# A nanobody against a Ramlibacter DUF3077 protein

A glutamate on one of the target's helices sat in the company of two nanobody tyrosines, one bonded to its backbone and both packed against it. That target was a DUF3077 domain-containing protein from Ramlibacter, or possibly one domain of it. The structures and binding outcomes we will look at all came from prediction, and none was measured.

Target sequence: MTQPSEGTPVTFGMLQQALDECGQATGFALAGALNTAGTDRSRLLAIAESLQTLTMEGRFPGASGHCMGGIVHGMQSFLMAGEKEEGAPLL

Starting nanobody: EVQLVESGGGVVQPGGSLRLSCVASRIIVRYSRMAWYRQTPGNQRDWLATITSDGSTGYADSVKGRFTVSRDNAKNTVYLQMNSLRPEDTALYYCRDQIYKYWGQGTLVTVSS

The predicted pose of the binder on its target:
Amino acid sequence: MTQPSEGTPVTFGMLQQALDECGQATGFALAGALNTAGTDRSRLLAIAESLQTLTMEGRFPGASGHCMGGIVHGMQSFLMAGEKEEGAPLL
Amino acid sequence: EVQLVESGGGVVQPGGSLRLSCVASRIIVRYSRMAWYRQTPGNQRDWLATITSDGSTGYADSVKGRFTVSRDNAKNTVYLQMNSLRPEDTALYYCRDQIYKYWGQGTLVTVSS
């Protein structure tokens, strides 16, 4: 994780990275909270898939798209934690 | 609406090389765990290679050192570079998303002597 130096102008790339990282933490926490509240795995997958589709369709323009992409990534990371892969080693 | 479309299959001589492509729609390859499988008639699909969201890769022993999985996140595409092909590599090759469990239609690779 890279943070800008004080006084250095924020580039678009630095903003995108920060939004992605914040989104990932948020998405992981969101999936965890929903799971704790009793939302089953299939519903969590459906939510993540829907957000992914909307993100790819451009429903979240600019900075919000980068944030939502991160949220999708974080939710997917939660869903894959401990997931067994047929024939594949854990990576 | 999710689609995985494989391409690049064909006929090649033993010792040859091919590169397979898998273009994904409505799945973000950068955030996914993508894998390649192959299937011969009468058999189950065999796992070959995986690339995870962080770029880590894993391979089945039968193809390690000969096959390389990679991706181009900007093109939302996963690749399988197959070198030193053998007749036993003849199969239908599938791309798979391991999060949502989608399969592609497959692309045929024939290694003929």

Numbering runs sequentially along each chain, not by an antibody scheme. Each step mutated the baseline, meaning the best design so far, and was compared with it.

## CDR1 and CDR3 along the helices

The first step was Y31->F in CDR1, and predicted affinity was lower. The phenylalanine still lay against target G69 and H73 and kept a backbone hydrogen bond to Q76, but lost the hydroxyl's bond to D20. Farther away, binder R33 stopped packing against target E85, and framework Y37 lost its bond to the backbone of target E86. We kept the starting design.

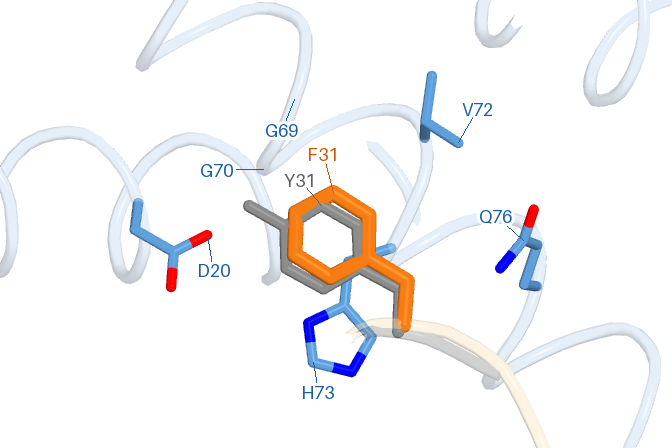
Y31->F near target D20, G69, H73 and Q76, with the old side chain gray, the new one orange and target residues blue. Throughout, dashed lines are the polar contacts of just the one model drawn; the text counts only contacts that most of the models share.

Next came R33->Y in CDR1 with Y100->T in CDR3, a pair that underperformed badly in silico. R33 had touched target M80 and formed a salt bridge with E85. Y100 had rested on target L45, E49 and Q76, hydrogen bonding to Q76 and the E49 backbone. The variant had no reliable pose, and neither mutation could be blamed alone.

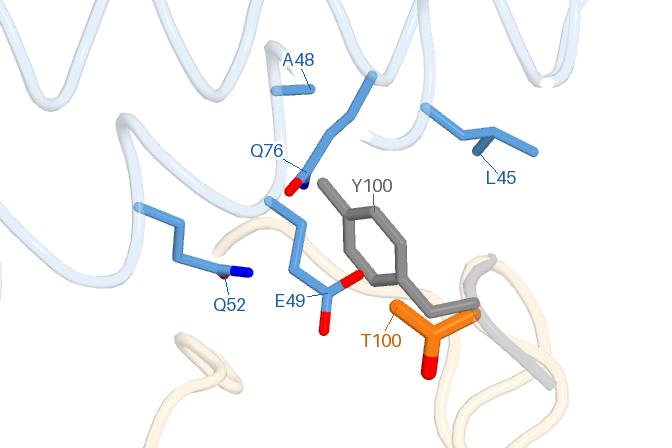
Y100->T, laid onto the earlier design's pose, near target L45, E49 and Q76.

Step three combined I28->M and R33->T, both in CDR1, and predicted affinity was higher. Methionine kept the backbone bond to target Q52 and the packing on Q52 and M56, while its longer, flexible chain also reached V72. Threonine stayed against M80 but gave up E85, so that salt bridge was evidently dispensable. The credit could not be divided, and both mutations entered the baseline.

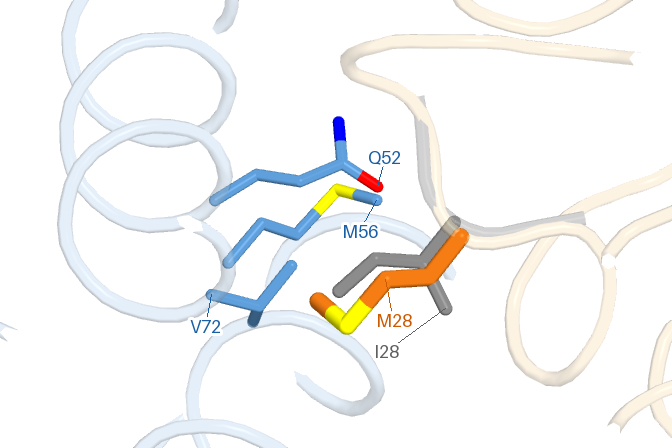
I28->M beside target Q52, M56 and V72.

## Around E49 and D20

Y102->M, in CDR3, was predicted to be strongly deleterious. The tyrosine had both packed against and hydrogen bonded to target E49, our opening glutamate. Methionine offers neither a flat ring nor a hydroxyl, and no convincing complex emerged.

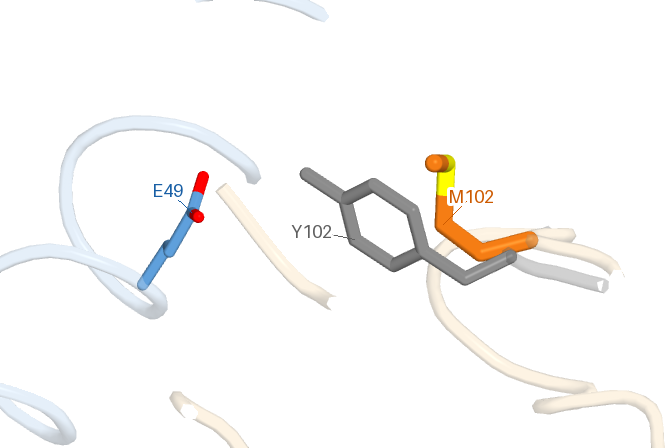
Y102->M beside target E49.

With R30->E in CDR1, predicted affinity was much lower. In the baseline, this arginine formed a salt bridge with target D20. Reversing the charge presumably traded attraction for repulsion, and the nanobody could no longer be placed with confidence.

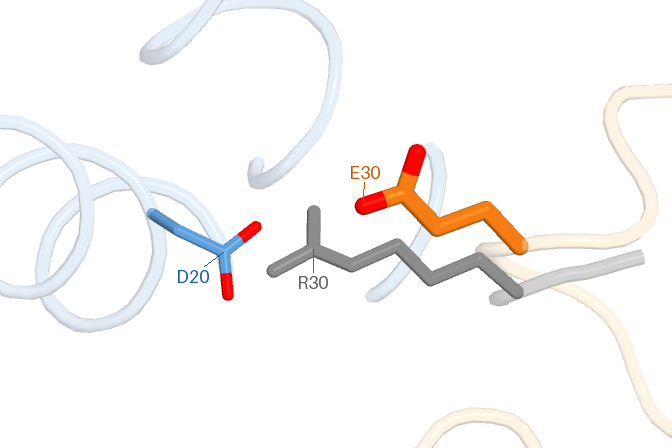
R30->E beside target D20.

Step six, Y31->S in CDR1, outperformed the baseline in silico and was carried forward. Serine gave up target D20 and G69, but still touched H73 and now bonded to Q76 through its side chain. Binder R26 gained a backbone bond to target Q52, while binder I27 eased away from it. Both serine and phenylalanine lacked the D20 bond, so its loss alone could not explain step one. Perhaps a small polar residue let the loop settle better than a purely hydrophobic ring.

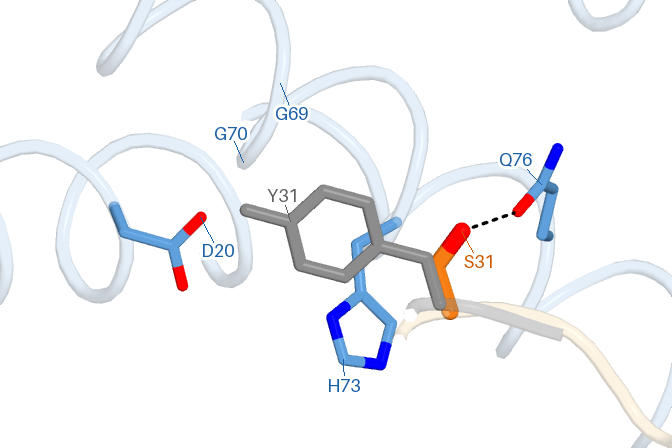
Y31->S near target D20, G69, H73 and Q76.

Back in CDR3, Y102->F underperformed by a wide margin in silico, leaving no dependable pose. The ring survived and only the hydroxyl was removed, which pointed to the hydrogen bond with target E49 as the likely requirement.

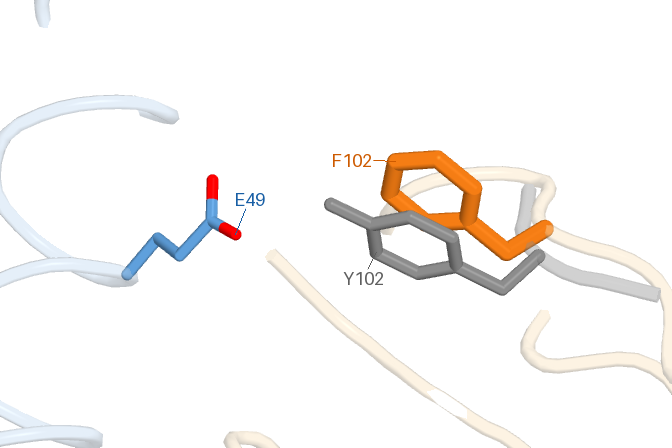
Y102->F beside target E49.

## The Q52 and M56 patch and its neighbors

Step eight paired M28->I in CDR1 with S53->N in CDR2, and predicted affinity was far lower. The restored isoleucine held target Q52 and M56 but touched T55 instead of V72. Asparagine still packed on H73, but hydrogen bonded to S77 where serine had bonded to H73. Binder S31 rearranged too, gaining a bond to H73 and holding Q76 by a backbone bond instead. These modest shifts did not readily explain so large a drop, and we could not assign it to either mutation.

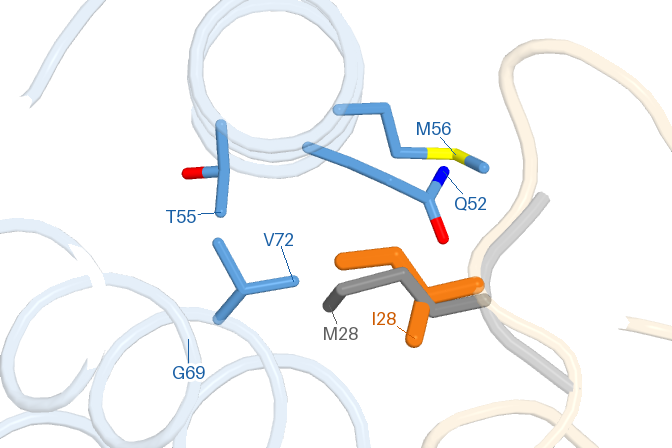
M28->I among target Q52, T55, M56 and V72.

R30->N in CDR1 was predicted to be highly deleterious, and its placement was uncertain. Asparagine is neutral and shorter than arginine, so it could not sustain the salt bridge to target D20. Since glutamate had also fared poorly, the common cause was probably the missing positive charge or reach, beyond any repulsion.

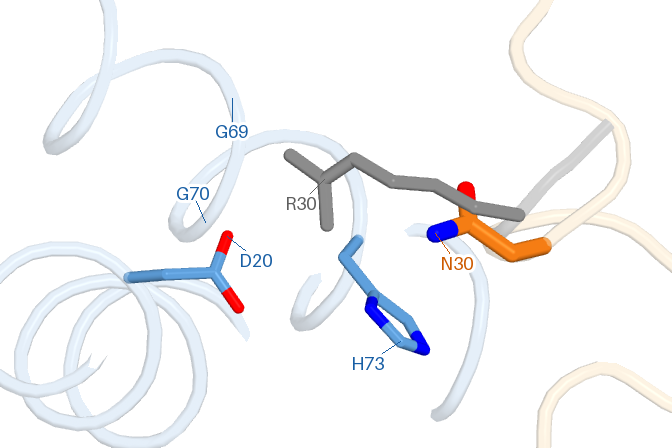
R30->N, laid onto the earlier design's pose, near target D20 and H73.

For Y102->G in CDR3, predicted affinity was again much lower, with no trustworthy pose. Glycine left no side chain to meet target E49 and may also have loosened the loop. Like methionine and phenylalanine, it lacked the hydroxyl.

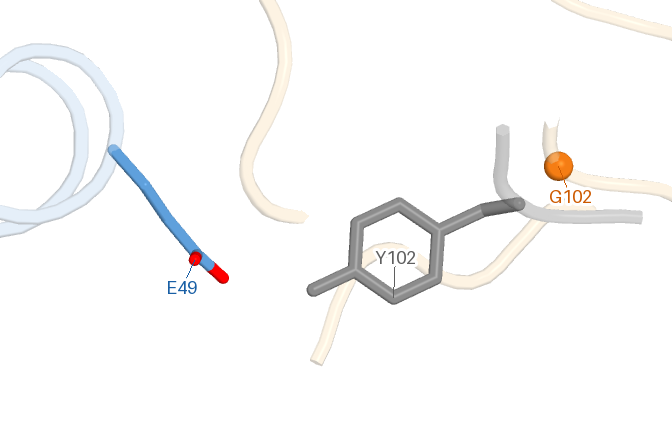
Y102->G beside target E49.

Then came I27->F in CDR1, which greatly underperformed in silico. The isoleucine had only grazed target Q52 and M56, so its contacts hardly explained why the variant found no settled pose. A bulky ring may have disturbed the loop's shape.

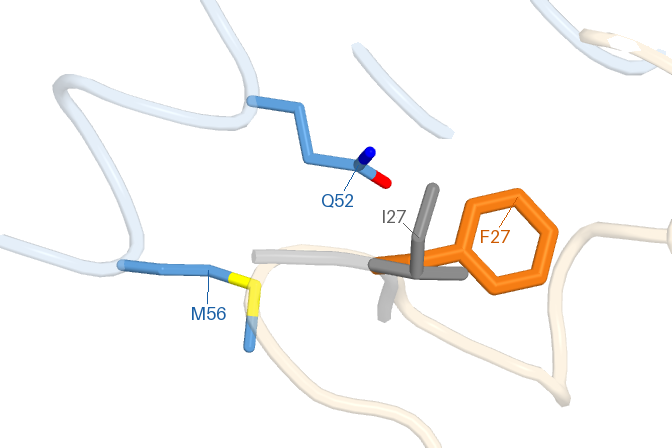
I27->F near target Q52 and M56.

M28->V, next door, was predicted to be severely deleterious and gave no credible pose. Methionine had spanned target Q52, M56 and V72, and valine was plausibly too short to cover that patch. Branching alone seemed an unlikely cause, since isoleucine had docked there.

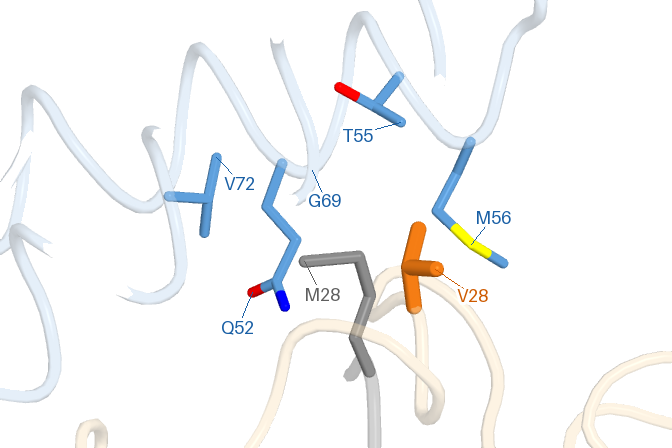
M28->V near target Q52, M56 and V72.

## From Q76 out to L91

Step thirteen, I99->L in CDR3, was predicted to be beneficial and became the baseline. By then the isoleucine packed only on target Q76, whereas leucine also reached L45, L79 and M80. Moving the branch one carbon outward apparently suited this hydrophobic surface. Elsewhere, binder M28 added a contact with target G69, and binder R96 formed a salt bridge with target E85.

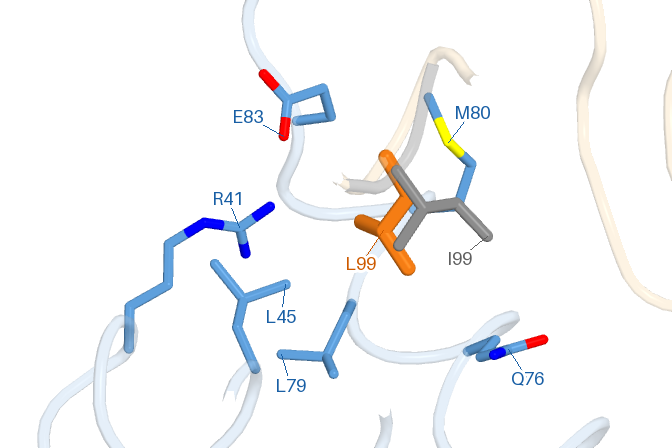
I99->L among target L45, Q76, L79 and M80.

Y100->H in CDR3 left predicted affinity far lower and the pose unresolved. Tyrosine had covered target L45, A48, E49 and Q76, with hydrogen bonds to Q76 and the E49 backbone. The smaller, more polar histidine probably could not reproduce both that coverage and that bonding, a shortfall threonine would have shared.

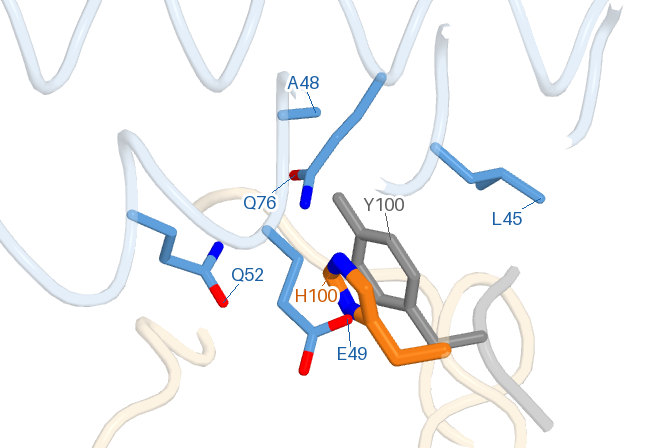
Y100->H near target L45, A48, E49 and Q76.

S56->D in CDR2 was predicted to be roughly neutral. Serine had only brushed target L91, and aspartate made no lasting contact, as might be expected at the rim of an interface. The baseline kept its serine.

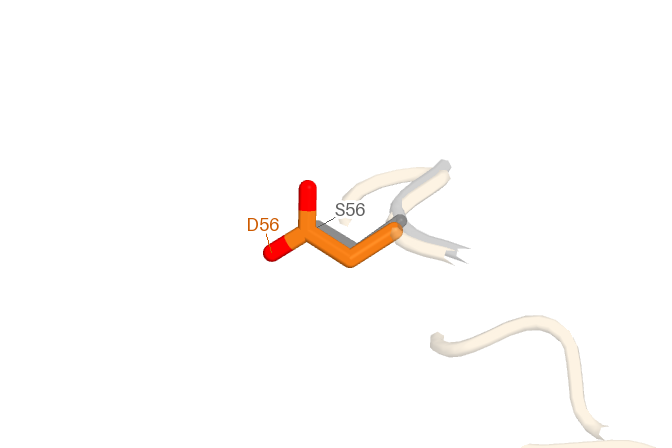
S56->D, with no target residue close enough to be drawn.

The combination of M28->D in CDR1 and T52->A in CDR2 underperformed heavily in silico, without a believable pose. Methionine had lain across target Q52, M56, G69 and V72, a largely nonpolar patch unlikely to welcome a short, charged side chain. Threonine had packed on target L91, which alanine might not reach. Either change could have been responsible.

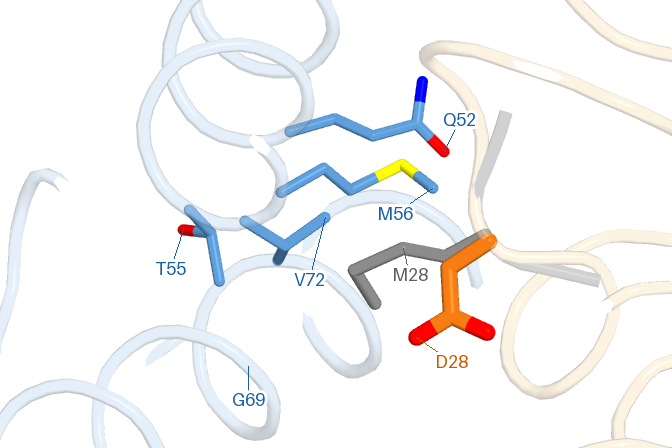
M28->D, laid onto the earlier design's pose, near target Q52, M56, G69 and V72.

## The interface as a whole

The best design came from step thirteen and carried I28->M, Y31->S, R33->T and I99->L. Its modelled interface was confident, and it far outperformed the starting nanobody in silico.

Final nanobody: EVQLVESGGGVVQPGGSLRLSCVASRIMVRSSTMAWYRQTPGNQRDWLATITSDGSTGYADSVKGRFTVSRDNAKNTVYLQMNSLRPEDTALYYCRDQLYKYWGQGTLVTVSS

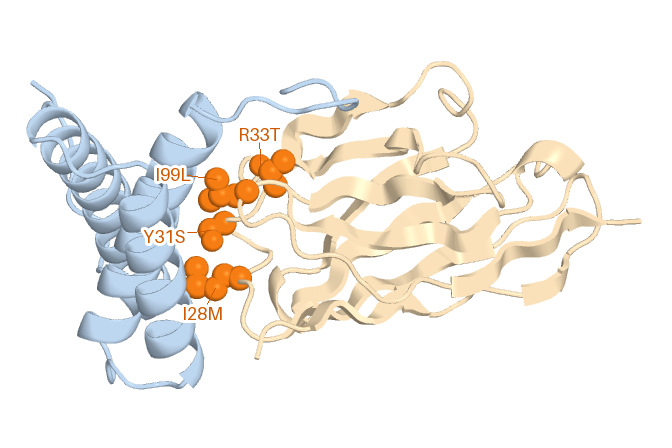
The final complex, with the target pale blue, the binder pale orange and side chains that differ from the start as orange spheres.

So what did this target want? The predictions favored precise polar partners: binder Y102 with its hydroxyl on target E49, binder Y100 bridging target E49 and Q76, and binder R30 opposite target D20. Alongside these, they favored hydrophobic side chains with enough reach: leucine at binder 99 against target L45, L79 and M80, and methionine at binder 28 across target M56 and V72. A small polar serine suited binder 31, and threonine served at 33, although its gain was shared with M28.

The model also kept binder S53 bonded to target H73, and paired binder R26, R96 and K101 with the target's acidic E57, E85 and E83, but none of these was tested alone. Binder 56 tolerated a charge. The predictions argued against replacing either CDR3 tyrosine, removing the positive charge at 30, shortening 28 to valine, or putting phenylalanine at 27 or 31.